Mutating a minibinder against a Kocuria DUF4440 protein

The target is a DUF4440 domain-containing protein from Kocuria, possibly just one domain of it: MSPVRAAVPFYGDLMTDHGLMILVDGSVMDRDAVIASFNDAPGWDTYEITDPRLVPAGGQTAALIYKAKASRGDAEPFEAVMNSTYALVDGQPGLALYQQTTSTH

The starting minibinder is: MSKSKKSLFKLLSIFFAIFAIPATIVIVYLLGPSMSKKETLEKLEEEYREDRKTFGSLADSAYEAAKEIVEQKDQ

The two are predicted to dock like this:
């Protein structure tokens, strides 16, 4: 069973109505684009999160900052620093913004 | 770095899913009034067992990171 298939309904419910994902290539994706991307994607062979950090942004909003490293097959691992900004909307957590930054400089 | 890096960037948005489940539990703990630290750690363990069935070892690091945040918040 592909891990990506198991996650697709969750993503549709997780993002807030106007939520966006911003990728390192400059793409800006709304909820429908994110869902479509998951339908086409294979999974990862390895996935590691390190250096998690919480940045509160008020009583109903906080950002999770973390480094992610993932690989598939023999390809070079992908590394990025992530910002996942969540808000409580009517008591439910919603992903308002997701942003990838490259960790290479 | 080749064009496959750009393809992986789009696919990586999919992998935040592995962290999204434990992250939402952490967010409810931090911002909502409804769960104690103990309840939060228990919920993380329950969801970890379920995610391990689907994602295998891919789930391990995400849940360790979520637990780390809960332990750091304060006592």
């Amino acid at each position: 069973m592909s891990p990506v298939r198991a996650a697709v309904p969750f993503y549709g419910d997780l993002m807030t109505d106007h939520g966006l994902m911003i990728l390192v290539d400059g793409s800006v994706m709304d909820r429908d684009a994110v869902i479509a991307s998951f339908n086409d994607a294979p999974g990862w062979d390895t996935y590691e999160i390190t250096d998690p950090r919480l940045v509160p942004a008020g009583g109903q909003t906080a950002a999770l900052i973390y480094k992610a490293k993932a690989s598939r097959g023999d390809a070079e691992p992908f590394e990025a620093v992530m910002n996942s900004t969540y808000a409580l909307v009517d008591g439910q957590p919603g992903l308002a913004l997701y942003q990838q930054t490259t960790s290479t400089h | 770095m080749s064009k496959s890096k750009k393809s992986l960037f789009k696919l990586l948005s999919i992998f935040f899913a592995i962290f999204a489940i434990p992250a939402t539990i952490v967010i409810v703990y931090l911002l909502g009034p409804s769960m104690s630290k103990k309840e939060t750690l228990e919920k993380l363990e329950e969801e970890y067992r379920e995610d391990r069935k689907t994602f295998g070892s891919l789930a391990d690091s995400a849940y360790e990171a979520a637990k780390e945040i809960v332990e750091q918040k304060d006592q």

None of these binders has been made or tested, and every structure and binding effect described here is a computed prediction.

What does I14V/L31N/F55Y do to the interaction with the target? It is predicted to loosen it, so the starting design remains the incumbent. In the binder's first helix, L31 lies against target Q60, T61, A62 and L88, whereas the polar N31 only grazes target G59. V14 trades a faint touch on target F38 for contact with W44, and position 55, in the second helix, stays unengaged. The binder also moves, and its F16 loses target L14, M21 and L95. Lost hydrophobic contact is a plausible cause, though no single mutation can be blamed.

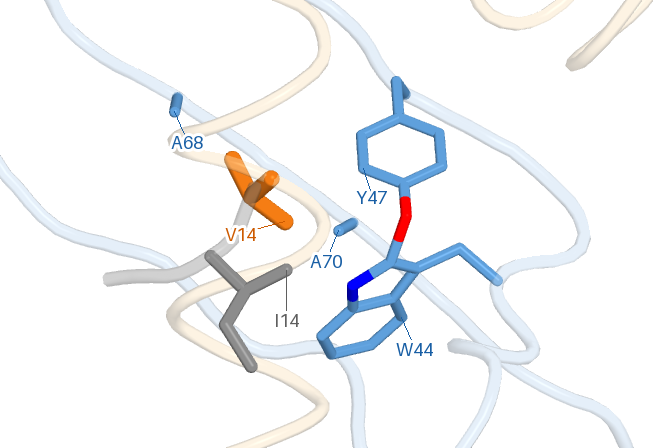
I14V near target W44, Y47, A68 and A70, with the old binder laid onto the new pose, the old side chain in gray, the new one in orange and target residues in blue. Only one of the repeated predictions is pictured each time, with dashes for its possible hydrogen bonds; a bond that most other predictions lack is treated as absent in the text.

Is binding up, down or flat after F15Y/F16M/S61Y? Far down in the prediction, and the variant is dropped. It has no reliable placement on the target, so only the old contacts can guide us. In the first helix, F15 meets target Y47, and F16 nestles among target Y11, L14, M21, F38 and L95. In the third, S61 hydrogen-bonds to the backbone of target I49. Adding a hydroxyl, removing a ring or enlarging a small polar residue could each disturb this fit.

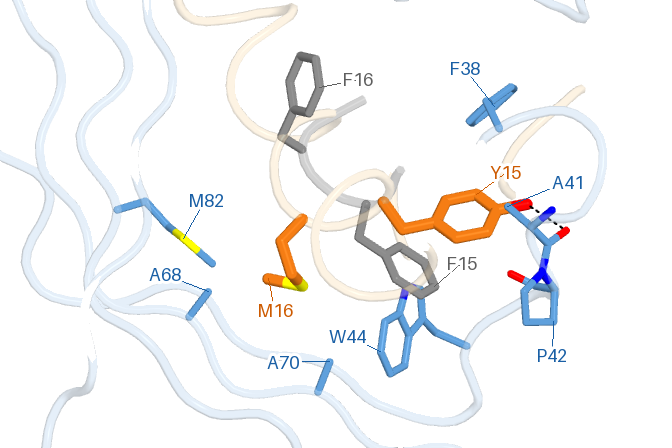
F15Y and F16M, with target F38, W44, A68, A70 and M82.

What is the verdict on I69L? Favourable: predicted binding goes up, and this variant becomes the incumbent. From the binder's third helix, I69 touches target P52 and L64, while L69 lies along target P52, R53 and L54. Leucine is just as large and hydrophobic but branches farther from the backbone, which may suit this stretch of the target better. It also generally sits more comfortably in a helix.

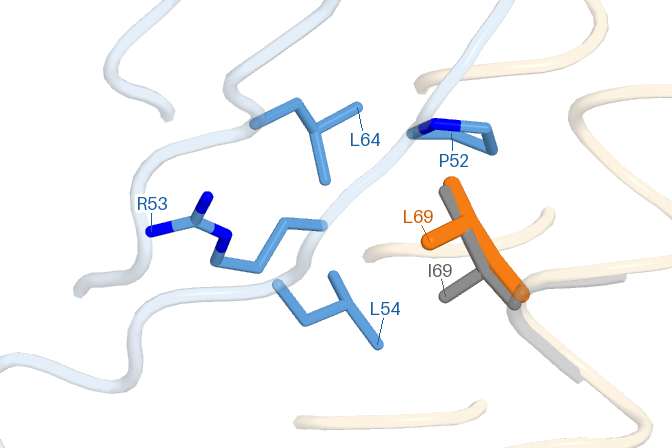
I69L beside target P52, R53, L54 and L64.

Is F55Y worth keeping on its own? Not especially, since computed binding barely changes, and the incumbent stays. Neither ring has a lasting contact with the target from this second-helix position. A hydrogen bond appears elsewhere, from binder Q72 to the backbone of target L54, without a noticeable benefit. The result suggests that the other mutations were behind the loss in the first step.

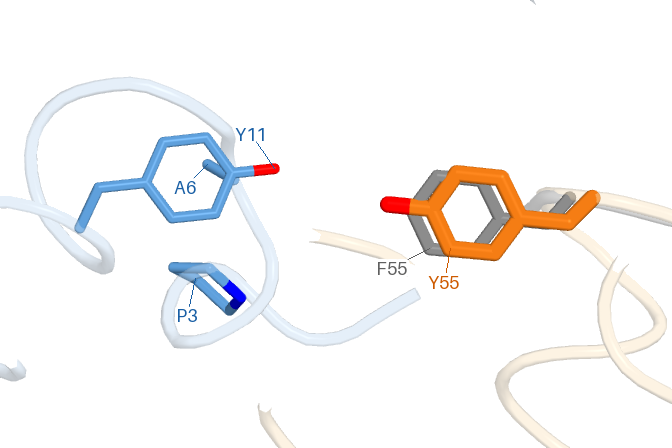
F55Y, with target P3, A6 and Y11.

Does the I14A/A17K/L58N variant bind more or less avidly than the incumbent? More avidly, by prediction, and all three mutations are carried forward. In the first helix, the smaller A14 meets target Y47 where isoleucine met A41 and W44. K17 keeps alanine's contact with target Y11 and extends to F38, the backbone of N39 and a salt bridge with D40. In the third helix, L58 rested on target W44, T46 and Y47, while N58 stays by T46 and hydrogen-bonds to the backbone of D45 and Y47, a natural job for an amide.

The binder settles into a different position too, bringing its L8, F9 and L11 against target V24, F38 and F78, respectively. This step cannot divide the credit among the mutations.

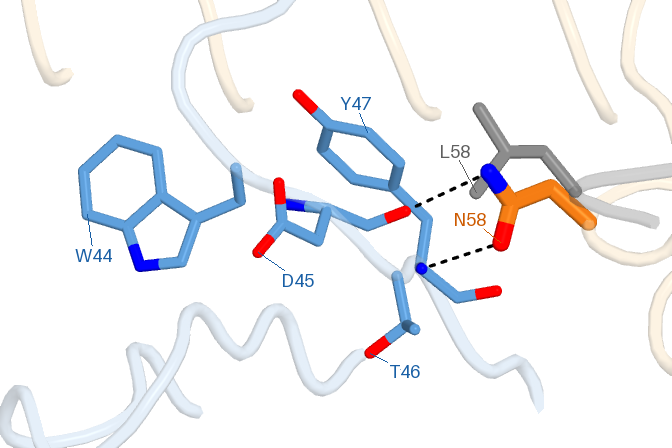
L58N alongside target W44, D45, T46 and Y47.

How does L12I affect the interaction? Nothing notable is predicted, and the incumbent keeps its leucine. Both side chains reach from the first helix to target M21, L23, Y98 and Q100, although binder F9 loses target F38 in the variant. This site seems to accept either branching pattern at the same size.

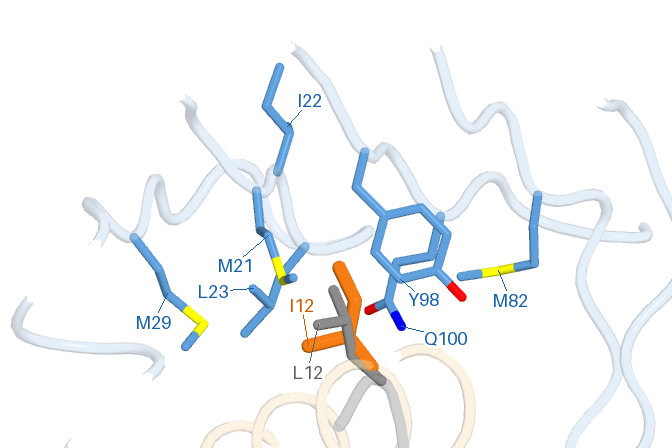
L12I among target M21, L23, Y98 and Q100.

Does L69Q send binding up, down or nowhere? Sharply down in the model, so L69 stays. The leucine in the third helix now covers target P52, R53, L54 and L64, but with glutamine the complex cannot be modelled with any confidence. Isoleucine was workable here and leucine better, which suggests that the patch needs a hydrophobic side chain and gives a polar amide little in return for shedding its water.

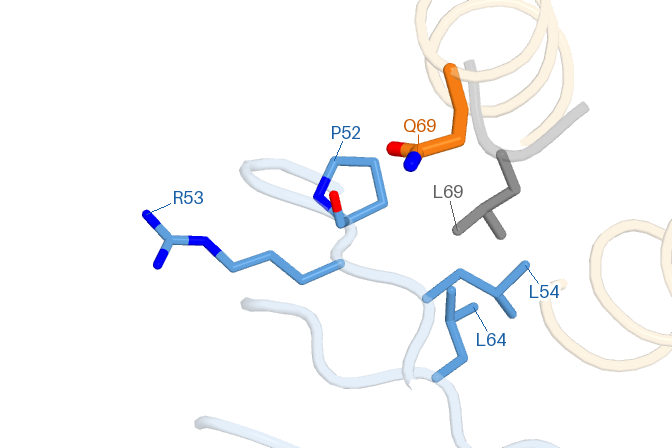
L69Q, with target P52, R53, L54 and L64.

How should we judge S7E? Favourably, as binding is predicted to rise, and we have a new incumbent. Near the start of the first helix, S7 only brushes target W44. The longer glutamate rests against that ring and forms a salt bridge with target R72. It probably helps in both ways, offering carbon atoms to the tryptophan and a negative charge to the arginine.

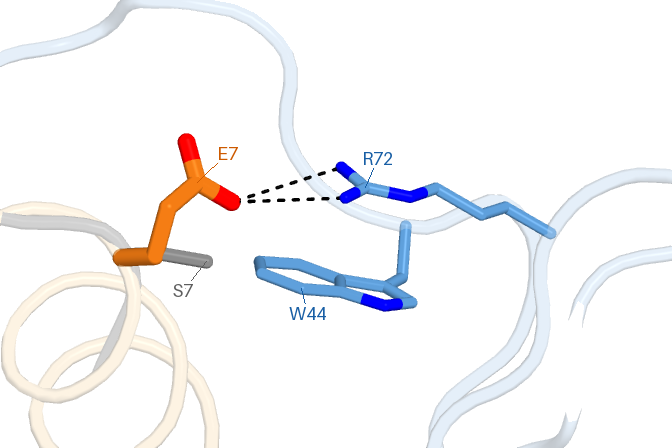
S7E next to target W44 and R72.

Would E47Q be worth adopting? No, predicted binding declines. E47, in the binder's second helix, forms a salt bridge with target R5, while Q47 holds no regular contact with the target. Binder I21 also loses R5, and binder L8 and F19 lose their links to target Q100 and L64, respectively. Glutamine has nearly the same shape as glutamate, so the missing charge is the likely cause.

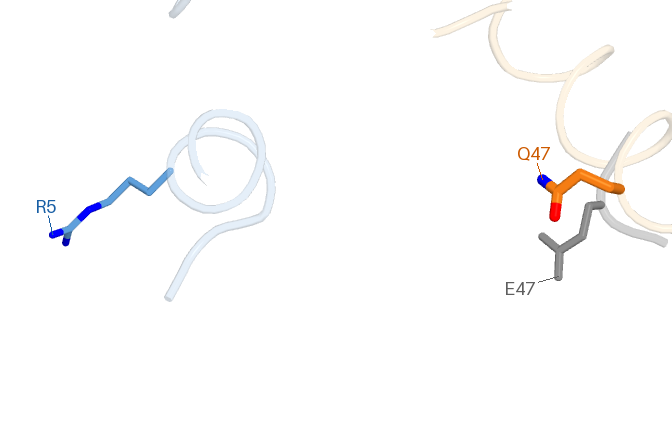
E47Q and target R5.

Is the hold on the target stronger or weaker with E7T/A20W/A62Y? Much weaker in the prediction, and the incumbent stands. T7 still touches target W44 but gives up the salt bridge with R72. Farther along the first helix, W20 meets target P9 and L14 in place of alanine's Y11. In the third helix, Y62 spreads over target Y47, E48 and I49, where alanine hardly reached I49.

Meanwhile, binder F16 loses its backbone hydrogen bond to target Y98, and binder I21 and V26 lose their contacts with target R5 and L64. The lost charge and crowding by the large rings are both possible explanations.

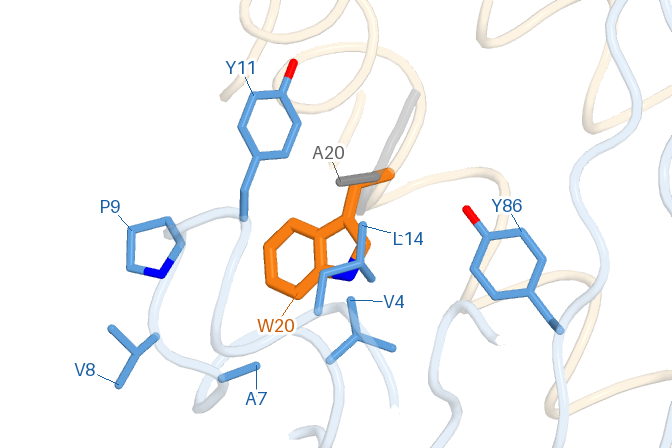
A20W, with target V4, P9, Y11, L14 and Y86.

What happens to the interaction with L12Y? It is expected to loosen, so the mutation is set aside. Binder L12 contacts target M21, Y98 and Q100. Tyrosine leaves M21, adds I22, L23 and Q99, and hydrogen-bonds to the backbone of I22. However, binder L8 loses its backbone hydrogen bond to target Q100, and binder V26 loses target L64. Since isoleucine was tolerated, the ring may simply be too bulky to fit without disturbing the first helix.

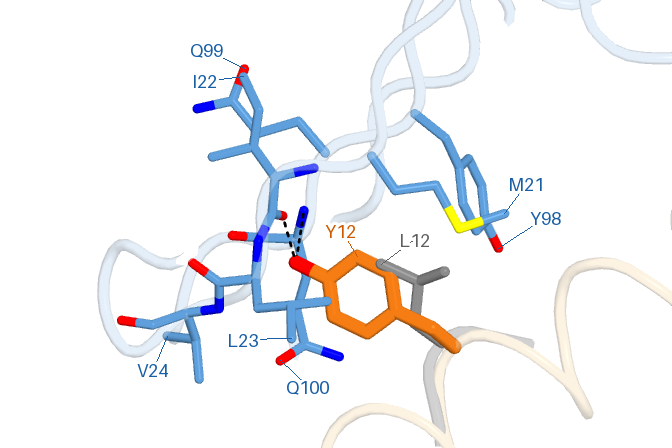
L12Y among target M21, I22, L23, Y98, Q99 and Q100.

Which way does binding go after E68Y? Down, according to the model, and E68 is retained. Both side chains lean on target P52 from the third helix. The differences lie elsewhere: binder Q72 loses a hydrogen bond to the backbone of P52, and binder V26 and I27 lose target L64. Aromatic rings often pair well with proline, but this one finds no new partner and may unsettle its neighbours.

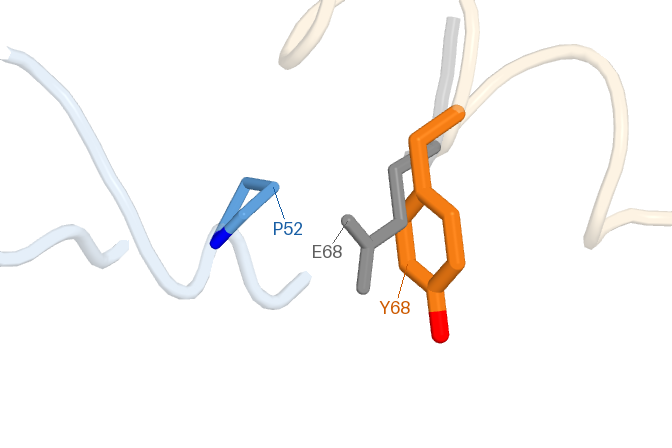
E68Y beside target P52.

What verdict does L12R/I27F/N58F earn? Strongly unfavourable, with a large predicted fall that leaves the incumbent in place. Binder R12 exchanges target M21 and Y98 for V24, F78 and a salt bridge with D25. Later in the first helix, F27 loses target L64 but adds T61, A62, A87 and L88. In the third helix, F58 covers target W44 through Y47 but cannot make asparagine's side-chain hydrogen bonds.

The binder is displaced, its E7 parting from target R72 and its L8 from target L23 and V24. The larger side chains may gain their contacts at the expense of the overall fit, though their separate effects are unknown.

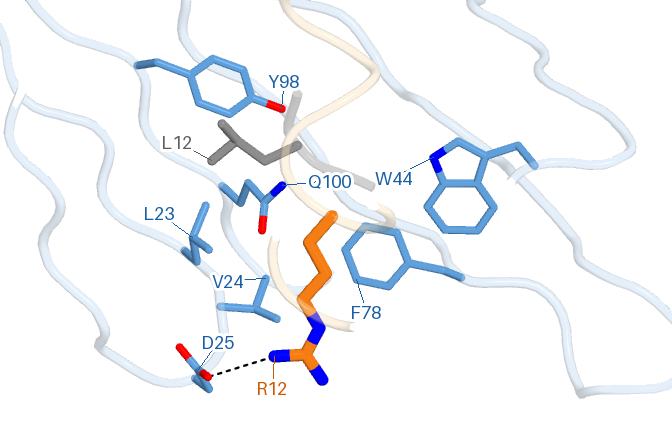
L12R, with target V24, D25, F78, Y98 and Q100.

Is the reversion K17A worth keeping? No, computed binding declines, and lysine stays. In the incumbent, this first-helix residue lies against target Y11 and F38, while alanine reaches only Y11. Some contacts appear elsewhere, but binder F19 and V26 both lose target L64. The earlier salt bridge with target D40 is not evident in the incumbent, so lysine's value may lie in its long carbon chain meeting the aromatic rings.

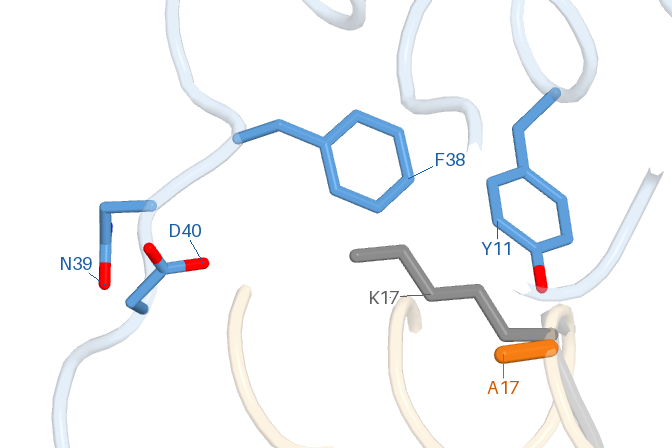
K17A near target Y11, F38, N39 and D40.

Does L12F/K17S/T54R make the binder more or less avid? Less avid, the prediction says, so none of it is kept. F12 retains leucine's partners and adds target I22, L23 and Q99. S17 makes a backbone hydrogen bond to target Y11 but no longer reaches F38. R54, in the second helix, just skims target R5, where threonine was unengaged. Binder F16 also loses its hydrogen bond to target Y98, and binder F19 and V26 lose target L64. A ring at 12 and a short side chain at 17 each fared poorly alone, so either could contribute here.

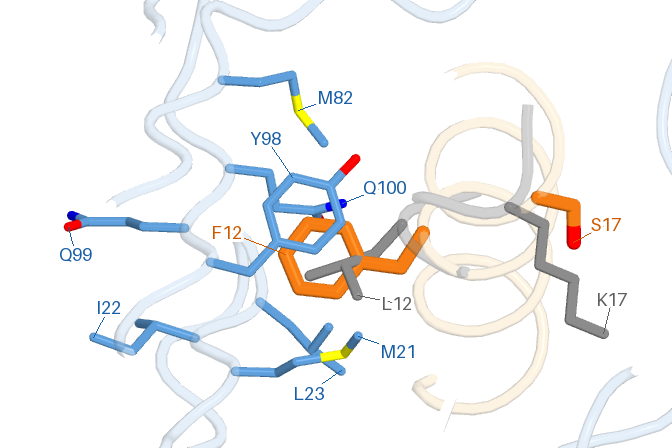
L12F and K17S, with target M21, I22, L23, Y98, Q99 and Q100.

What does A62R do to the interaction? It loosens it in the model, and alanine stays. Arginine makes fuller contact with target I49 from the third helix, but the binder sits differently. Its L8 leaves target L23, V24 and D25, while its L11 gains target P42 and R72 and its L12 gains target V24. Together with the variant containing A62Y, this hints that position 62 has little room for bulk.

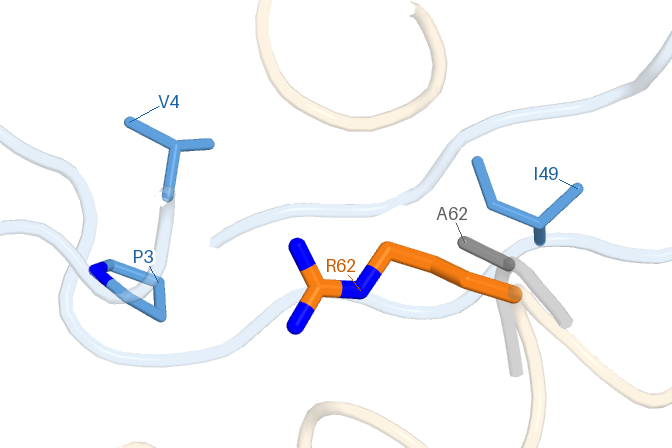
A62R, with target P3, V4 and I49.

Is binding up, down or flat after I21T? Flat in the prediction, leaving the incumbent unchanged. I21, in the first helix, touches target R5 and F10, and the smaller, more polar threonine holds on to neither. Those contacts apparently contribute little, so a residue can be at the interface without being essential to it.

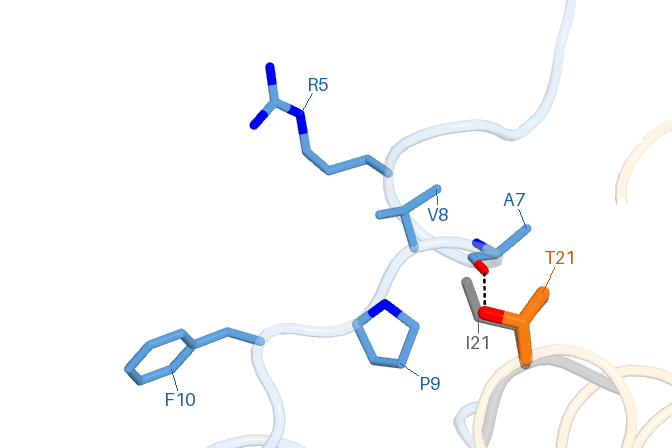
I21T near target R5, P9 and F10.

How does E50Q rate for binding the target? Neutral, with predicted binding about level, so it is not adopted. E50, in the second helix, lies against target R5 without a salt bridge. Q50 makes only a glancing contact, and binder I21 loses R5 as well. The same mutation was costly at position 47, suggesting that the charge matters most where it actually pairs with the arginine.

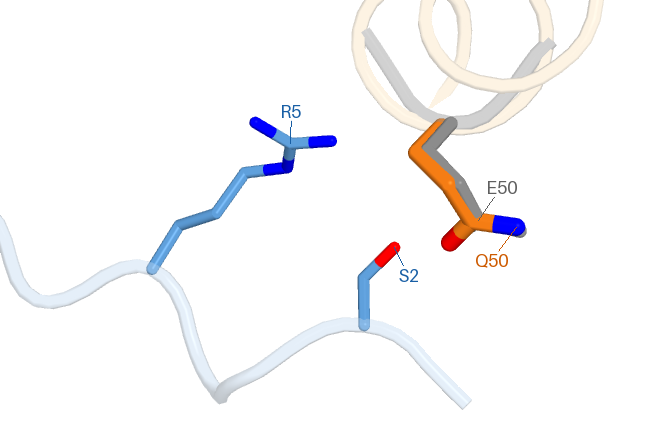
E50Q beside target S2 and R5.

The best design overall carries S7E/I14A/A17K/L58N/I69L. It has a confidently modelled interface and is predicted to bind far better than the starting design.

Its sequence is: MSKSKKELFKLLSAFFKIFAIPATIVIVYLLGPSMSKKETLEKLEEEYREDRKTFGSNADSAYEAAKELVEQKDQ

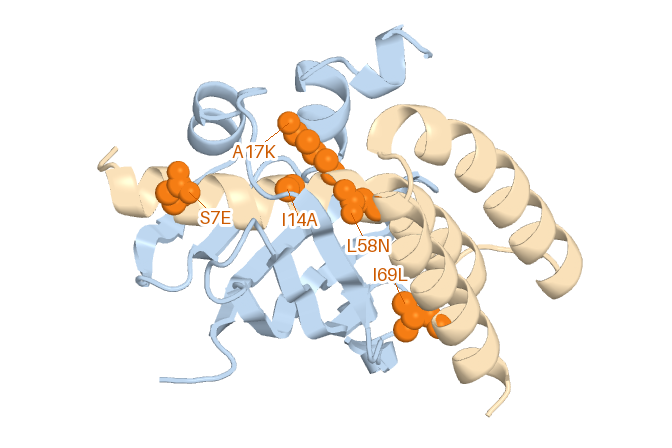
The whole final complex, with the target in pale blue, the binder in pale orange and the side chains that differ from the start as orange spheres.

For this target, the predictions favor a largely hydrophobic first helix. Binder F15 lies by target Y47 and I49, F16 among target Y11, L14, M21, F38 and L95, and I27 and L31 near target Y86 and L88, although none was mutated alone. Binder position 12 does best with leucine or isoleucine against target M21, Y98 and Q100, and position 17 with lysine reaching target Y11 and F38. In the third helix, position 69 needs a hydrophobic side chain, preferably leucine, over target P52 to L54.

The favored polar residues have specific partners: binder E7 pairs with target R72, and binder E47 with target R5, which binder D51 also engages. Binder N58 hydrogen-bonds to the backbone of target D45 and Y47, though it arrived with A14 and K17 and its own benefit is unproven. Binder positions 21, 50 and 55 tolerate the modest changes tried.

The predictions argue against a polar residue at binder position 69, neutralizing E47, shortening K17, or putting bulky side chains at 12, 62 and 68. In these models, a larger residue often touches more of the target while the binder as a whole fits worse.